# Substitutions in a helical minibinder against a nucleotidyltransferase domain

The target was a polymerase beta nucleotidyltransferase domain-containing protein from Pseudomonadota, or possibly one domain of it: MNNIQALIQKIVATITKTSSVQKIILFGSRARGDAEERSDLDIAIMAPEISDREWLEICDRIEKTDTLLTIDLVRYDTAGNKFQEKIKQEGIVIYERH

The starting binder had 75 residues: NNEAKEERYIEKIERKIDRIKRLLKMLRKLHEEFRESDEDDEEEEEKIEKKLFKFLDKQMKQIRELLRKLKEAQQ

Here is the predicted structure of the unmutated complex.
Amino acid sequence: MNNIQALIQKIVATITKTSSVQKIILFGSRARGDAEERSDLDIAIMAPEISDREWLEICDRIEKTDTLLTIDLVRYDTAGNKFQEKIKQEGIVIYERH
Amino acid sequence: NNEAKEERYIEKIERKIDRIKRLLKMLRKLHEEFRESDEDDEEEEEKIEKKLFKFLDKQMKQIRELLRKLKEAQQ
Repeated sequence: MNNIQALIQKIVATITKTSSVQKIILFGSRARGDAEERSDLDIAIMAPEISDREWLEICDRIEKTDTLLTIDLVRYDTAGNKFQEKIKQEGIVIYERH
Repeated sequence: NNEAKEERYIEKIERKIDRIKRLLKMLRKLHEEFRESDEDDEEEEEKIEKKLFKFLDKQMKQIRELLRKLKEAQQ
């Protein structure tokens, strides 16, 4: 498992400590395949039942992750329709609850 | 190319602006709840407020950096 895949697995584990998370989607350059070494980690979280407090807890946990990379979390359910479609088109589902 | 990079930077800035708006709405809601309660959990509400300000500051710093990159891409 390389460094980026190990980091992604750690991020998924951190996010899914919150039971209301249904799906996690990697998007952006790392999903498109044109990422550079220092490219952001763009992560969308589908959690239609998540509370604001739970969302903030996820954000706080992720900020404490030991990495030099910027992790950009998107709350999918409050994103605009155009951005949701972009995430659906280019995204890679990296976690799905079932 | 530079035009594609510029559009990606603009999109990221727009996303962070939207995120700031949502964080401010959360802050308003927290202040309304706090005003209604003299409860023992005042310490927890202060912790949440500190997190909100921390995240707001982070978004502002990231926008400033994205603006710098946008200017560089336009050269």

The site had two parts. Along the target's strands, acidic Asp42 and Asp72 lay beside a nonpolar patch formed by Val74 and, from a nearby helix, Phe83. The binder's first helix met this region with Lys12, Arg15, Lys16 and Arg19. Its second helix lay along the target helix bearing Arg53, Leu56, Cys59 and Asp60.

All structures and binding outcomes here were computed, and none was measured. Each mutant was made from the best design so far, the baseline, and compared with it.

1. With arginine 8 to tryptophan, glutamate 45 to tryptophan and phenylalanine 55 to lysine, the predicted association deteriorated sharply. The mutant could not be placed reliably on the target. In the starting binder, Phe55 had rested against target Leu56, Cys59 and Asp60, Arg8 had paired with target Asp34, and Glu45 had made no lasting contact. Putting a charge where a ring had covered nonpolar surface was a likely cause, though the substitutions could not be separated.

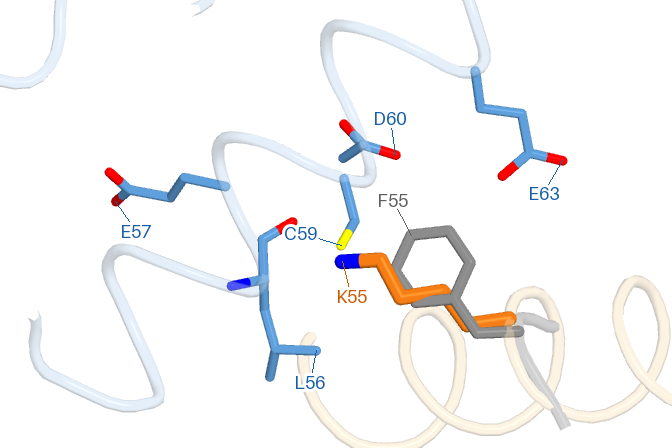
Phenylalanine 55 to lysine, laid onto the earlier pose near target Leu56, Cys59 and Asp60, with the old side chain gray, the new one orange and target residues blue. Throughout, dashed lines are the polar contacts of just the one model drawn; the description keeps to bonds found in a majority of the models.

2. For the mutant with arginine 8 to glutamate, arginine 15 to leucine and phenylalanine 55 to histidine, the computed affinity declined. Binder Leu15 reached target Val74 and Phe83 but gave up arginine's salt bridges to target Asp42 and Asp72. Binder His55 stayed against target Leu56 and Cys59 and hydrogen-bonded to Asp60, while binder Glu8 found no steady partner. The new contacts apparently did not repay the lost charge pairs.

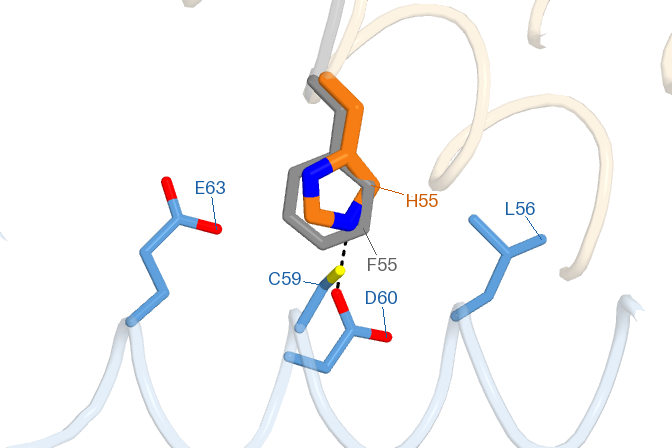
Phenylalanine 55 to histidine, with target Leu56, Cys59, Asp60 and Glu63.

3. After arginine 15 to tyrosine and phenylalanine 53 to tyrosine, the modelled interface was plausibly less stable. Binder Tyr15 also traded the salt bridges for packing against target Val74 and Phe83, although binder Lys12 picked up target Asp42. Binder position 53 stayed off the interface, so any effect there was probably indirect.

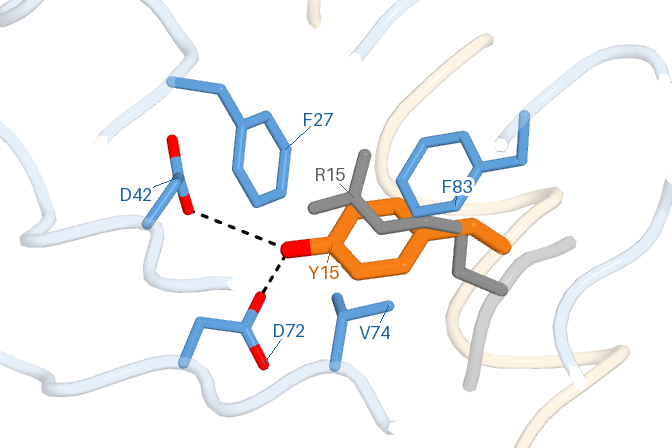
Arginine 15 to tyrosine, with target Asp42, Asp72, Val74 and Phe83.

4. Arginine 8 to glutamine with glutamate 11 to phenylalanine appeared detrimental to predicted binding. Binder Phe11 lay against target Phe83 and Lys86 but could not keep glutamate's salt bridge to that lysine. Binder Gln8 removed a positive charge near target Arg32, and with it the bridge to target Asp34. Once more, added packing seemed a poor exchange for charge pairing.

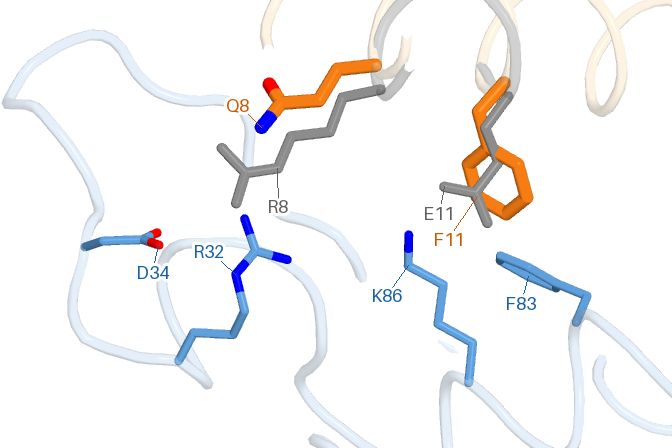
Glutamate 11 to phenylalanine and arginine 8 to glutamine, with target Arg32, Asp34, Phe83 and Lys86.

5. With leucine 52 to glutamate and phenylalanine 55 to tyrosine, the modelled association deteriorated greatly, and no dependable pose emerged. Both original side chains had covered target Leu56. A carboxylate beside that leucine, on an already acidic helix, was the likelier culprit, since tyrosine kept the aromatic ring.

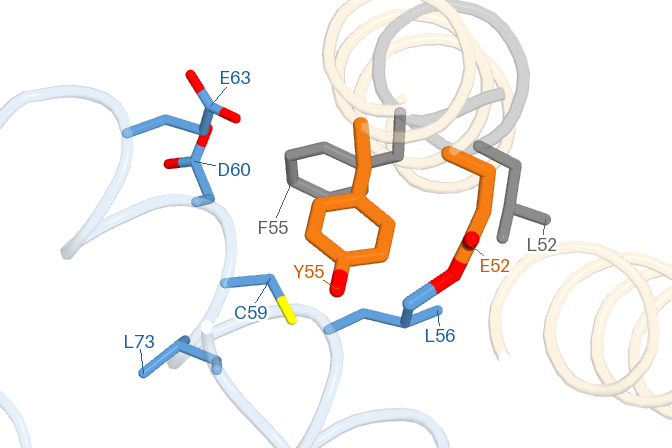
Phenylalanine 55 to tyrosine and leucine 52 to glutamate, with target Leu56, Cys59 and Asp60.

6. For the mutant with arginine 15 to tyrosine and arginine 19 to glutamine, the predicted affinity improved, and it became the baseline. Binder Tyr15 nestled against target Val74, Ala79 and Phe83 and hydrogen-bonded to the backbone of Arg75. Binder Gln19 bonded to target Thr78, where the arginine had engaged Asp72 and the Leu73 backbone. Binder Lys12 left target Asp40 to bridge both Asp42 and Asp72, so those acids kept a partner. The same tyrosine had lacked its backbone bond in mutant 3, suggesting that a shorter neighbor one helical turn away let it settle.

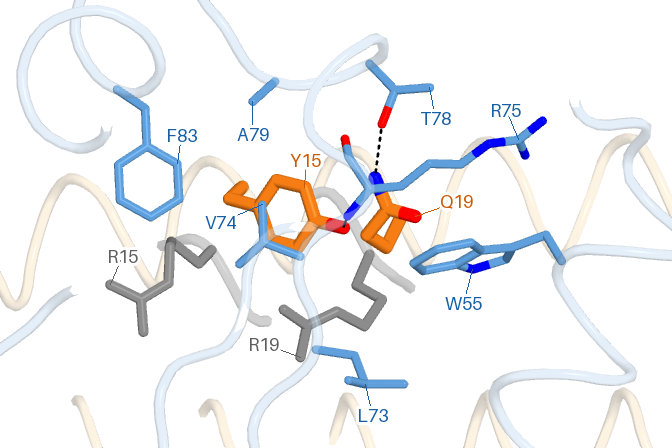
Arginine 15 to tyrosine and arginine 19 to glutamine, with target Val74, Arg75, Thr78, Ala79 and Phe83.

7. After tyrosine 15 to phenylalanine and lysine 58 to asparagine, the interface was predicted to be less stable. Binder Phe15 contacted target Phe27, Val74 and Phe83 but had no hydroxyl for the Arg75 backbone. The pose shifted, and binder Gln19 lost target Thr78. Binder position 58 only grazed the target either way, which pointed to the hydroxyl as helping to hold the first helix in register.

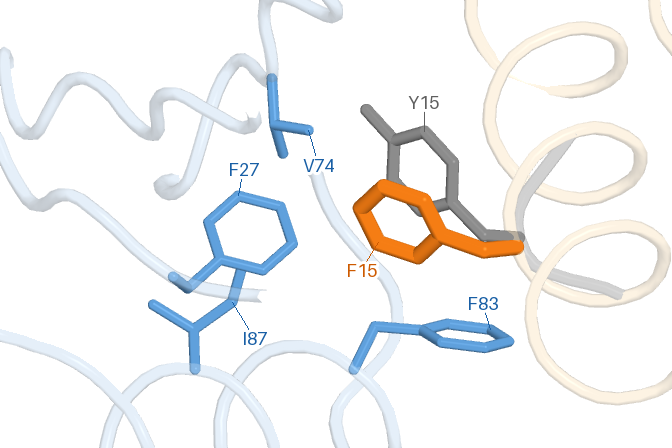
Tyrosine 15 to phenylalanine, with the old binder laid onto the new pose beside target Phe27, Val74 and Phe83.

8. Arginine 8 to asparagine, lysine 12 to glutamate and glutamate 44 to isoleucine together appeared harmful to computed binding. Binder Lys12 had bridged target Asp42 and Asp72, and its replacement set a negative charge beside Asp72. Binder Ile44 also forfeited a salt bridge to target Arg53, while binder Asn8 leaned on target Lys86, which lost its pairing with binder Glu11. The charge reversal was the most evident of several liabilities.

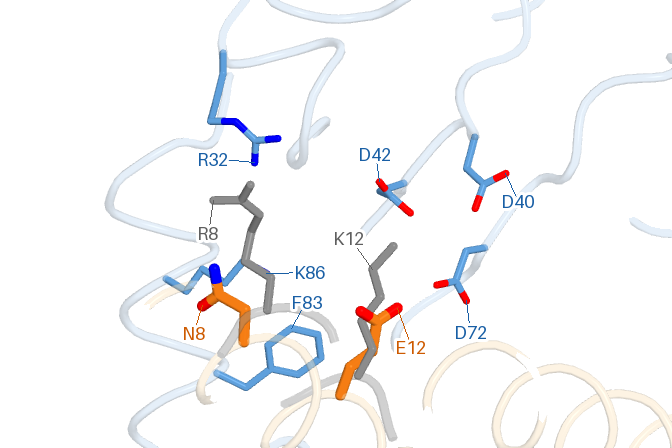
Lysine 12 to glutamate and arginine 8 to asparagine, with target Arg32, Asp42, Asp72 and Lys86.

9. With lysine 51 to leucine and phenylalanine 55 to tyrosine, the predicted association improved, and both were carried forward. Binder Lys51 had only brushed target Leu56 and Asp60, whereas leucine packed against both. Binder Tyr55 kept its ring on target Leu56 and Cys59, and binder Ile48 regained contact with target Arg53. Fuller nonpolar cover of this target helix may explain the gain. Tyrosine was at least tolerated, which strengthened the case against the glutamate in mutant 5.

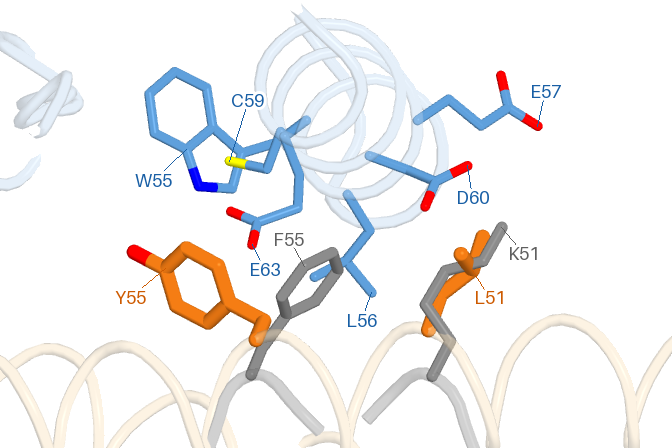
Phenylalanine 55 to tyrosine and lysine 51 to leucine, with target Trp55, Leu56, Cys59 and Asp60.

10. For the mutant with glutamate 44 to lysine and leucine 52 to methionine, the expected affinity held about steady, and the baseline stayed. Binder position 44 now only skimmed target Arg53 with either charge. Binder Met52 touched target Leu56 more lightly than leucine had, but remained nonpolar, perhaps why it cost little.

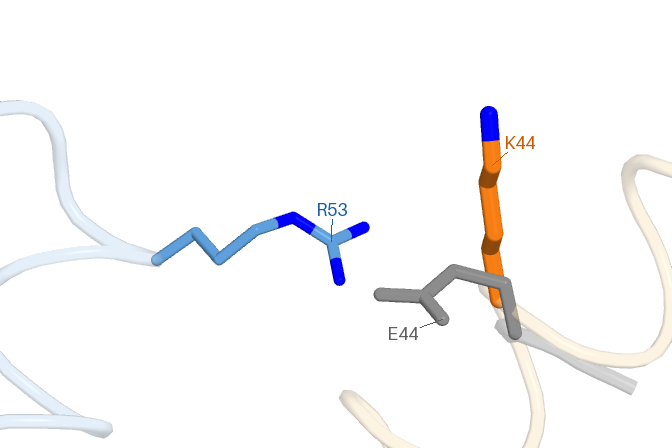
Glutamate 44 to lysine, with target Arg53.

11. After glutamate 7 to valine and glutamate 33 to arginine, the modelled interface was plausibly as stable as before, and neither was kept. Neither glutamate had held a steady contact. Binder Val7 just reached target Lys86 and binder Arg33 stayed free, consistent with both lying outside the core of this interface.

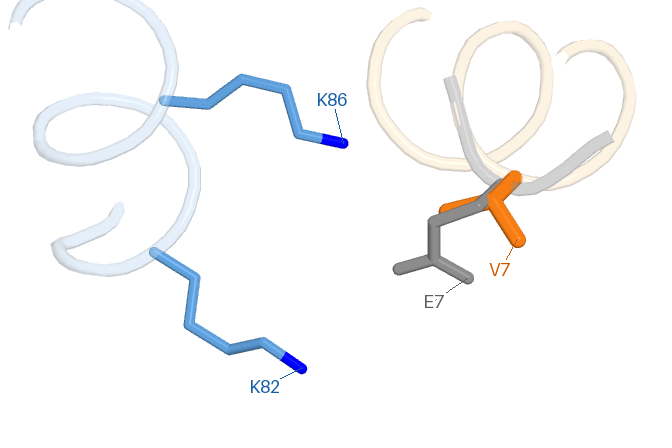
Glutamate 7 to valine, with target Lys82 and Lys86.

12. Arginine 22 to isoleucine with tyrosine 55 to phenylalanine appeared detrimental to predicted binding. Binder Ile22 still lay against target Thr78, and binder Phe55 covered target Leu56, Cys59 and Asp60. The contacts did not explain the decline, which could have come from either substitution.

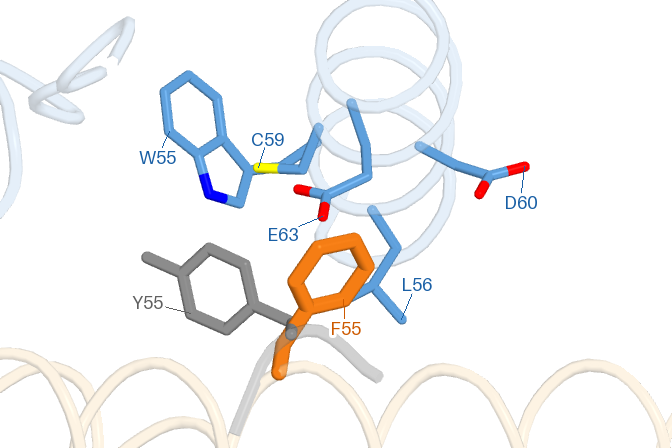
Tyrosine 55 to phenylalanine, with target Trp55, Leu56, Cys59 and Asp60.

13. With arginine 22 to histidine and lysine 58 to leucine, the computed association deteriorated. Binder His22 exchanged packing on target Thr78 for a hydrogen bond to target Asp52. Binder Lys58 had by now formed a salt bridge with target Glu63, and leucine lost that contact. Binder Lys54 took up the glutamate, apparently without making good the losses.

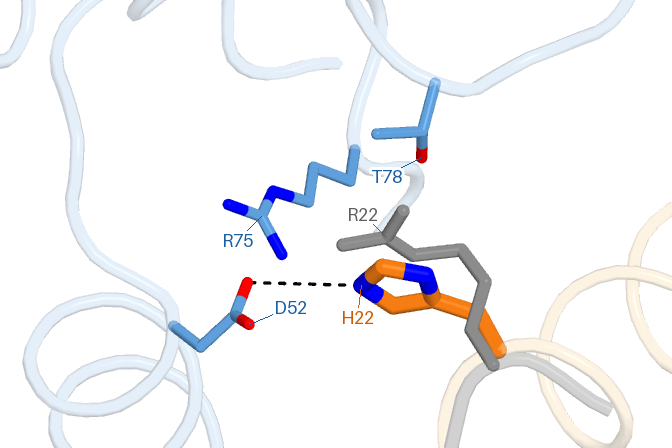
Arginine 22 to histidine, with target Asp52, Arg75 and Thr78.

14. For the mutant with glutamate 7 to lysine, tyrosine 15 to leucine and lysine 16 to arginine, the predicted affinity declined. Binder Leu15 behaved like the earlier phenylalanine, contacting target Phe27, Val74 and Phe83 without the backbone bond, and binder Gln19 again lost target Thr78. Binder Arg16 bonded to the target's Leu73 backbone instead of pairing with Asp72, while binder Lys7 stayed clear. The lost polar contacts along the first helix probably mattered most.

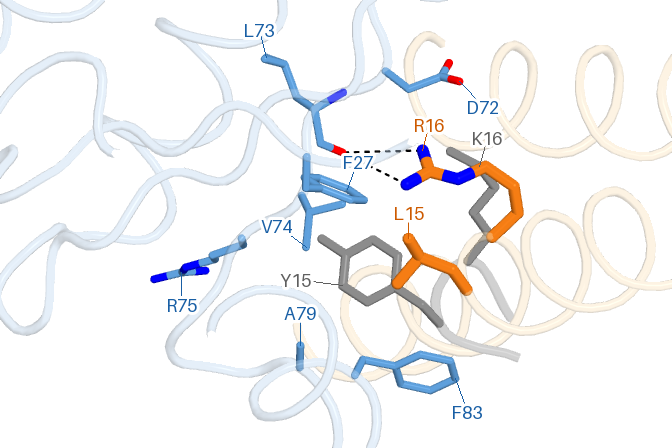
Tyrosine 15 to leucine and lysine 16 to arginine, with target Asp72, Leu73, Val74, Arg75 and Phe83.

15. After tyrosine 15 to arginine and arginine 22 to serine, the modelled interface was plausibly less stable. Binder Arg15 recovered a salt bridge to target Asp72 but lacked the bond to the Arg75 backbone, and the short binder Ser22 scarcely reached target Thr78. The pose shifted, and binder Tyr55 came off target Leu56. A restored charge pair seemed insufficient to offset the altered seating.

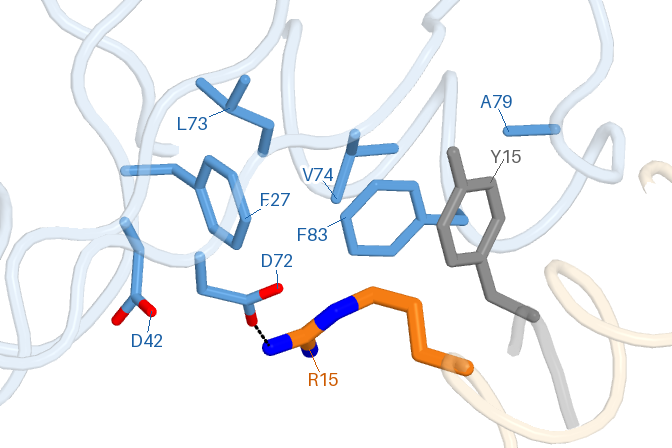
Tyrosine 15 to arginine, with target Phe27, Asp72, Val74 and Phe83.

16. Methionine 26 to asparagine, glutamate 39 to glutamine and glutamate 44 to tryptophan together appeared beneficial to predicted binding, and this mutant became the baseline. Binder Met26 had lain against target Asp52 and Leu56, whereas asparagine only grazed Asp52. Neither Gln39, in the binder's loop, nor its Trp44 made steady contact, so the new side chains offered no direct explanation. The gain may have been indirect, as binder Leu30 now packed against target Asp52 and Arg53, and binder Gln19 added a bond to the target's Thr78 backbone.

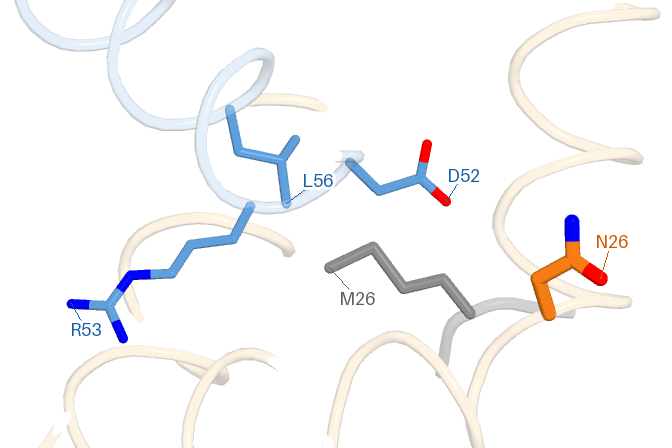
Methionine 26 to asparagine, with target Asp52, Arg53 and Leu56.

17. With asparagine 26 to methionine and lysine 47 to arginine, the predicted association deteriorated sharply. Binder Met26 returned to target Asp52, while binder Leu23 and Leu30 lost that residue and binder Gln19 lost its backbone bond. Binder Lys47 had sat near the like charge of target Arg53, and the arginine merely brushed target Glu57. New packing of binder Trp44 and Ile48 on target Arg53 did not compensate. Methionine may have propped its neighbors away from the target, but it was not tested alone.

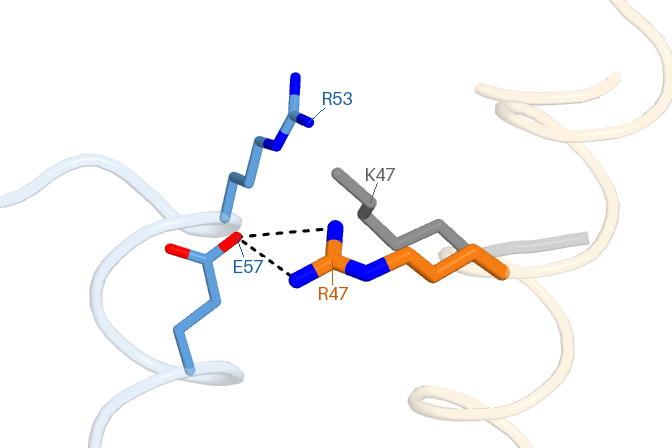
Lysine 47 to arginine, with target Arg53 and Glu57.

The best design was mutant 16, predicted to bind far better than the start, with Tyr15, Gln19, Asn26, Gln39, Trp44, Leu51 and Tyr55 as its substitutions: NNEAKEERYIEKIEYKIDQIKRLLKNLRKLHEEFRESDQDDEEWEEKIEKLLFKYLDKQMKQIRELLRKLKEAQQ

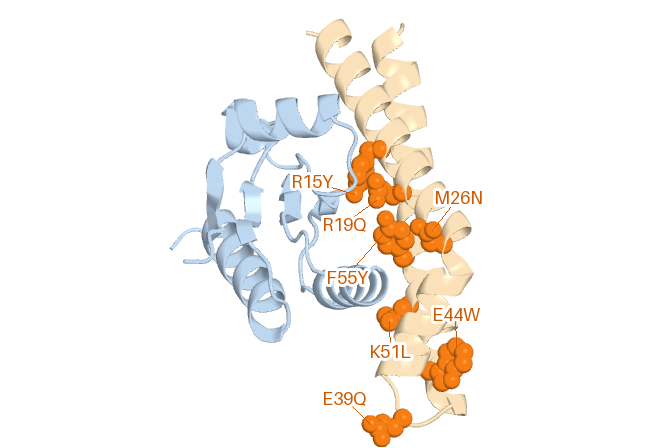
The final complex, with the target pale blue, the binder pale orange and side chains that differ from the start as orange spheres.

On the binder's first helix, the predictions favored tyrosine at 15 together with glutamine at 19. The tyrosine covered target Val74, Ala79 and Phe83 while bonding to the Arg75 backbone, and the glutamine held target Thr78. Around this pair they favored complementary charges, with lysines at 12 and 16 for the target's Asp42 and Asp72 patch and glutamate at 11 for target Lys86. Every mutant that replaced binder Arg22 fared worse, though each carried another substitution. A small polar residue at binder position 26 accompanied the best fit, in which binder Leu23 and Leu30 met target Asp52, and binder Phe34, Ser37 and Asp38 gathered around target Arg53.

On the second helix, the predictions favored nonpolar residues at 51 and 52, tyrosine at 55 over target Trp55, Leu56 and Cys59, and lysines at 54 and 58 for target Asp60 and Glu63. They argued against charges at binder positions 52 and 55, an acid at 12, a return to methionine at 26, and loss of the hydroxyl at 15 once Gln19 was present. Because every mutant combined substitutions, these preferences are best treated as predictions about combinations.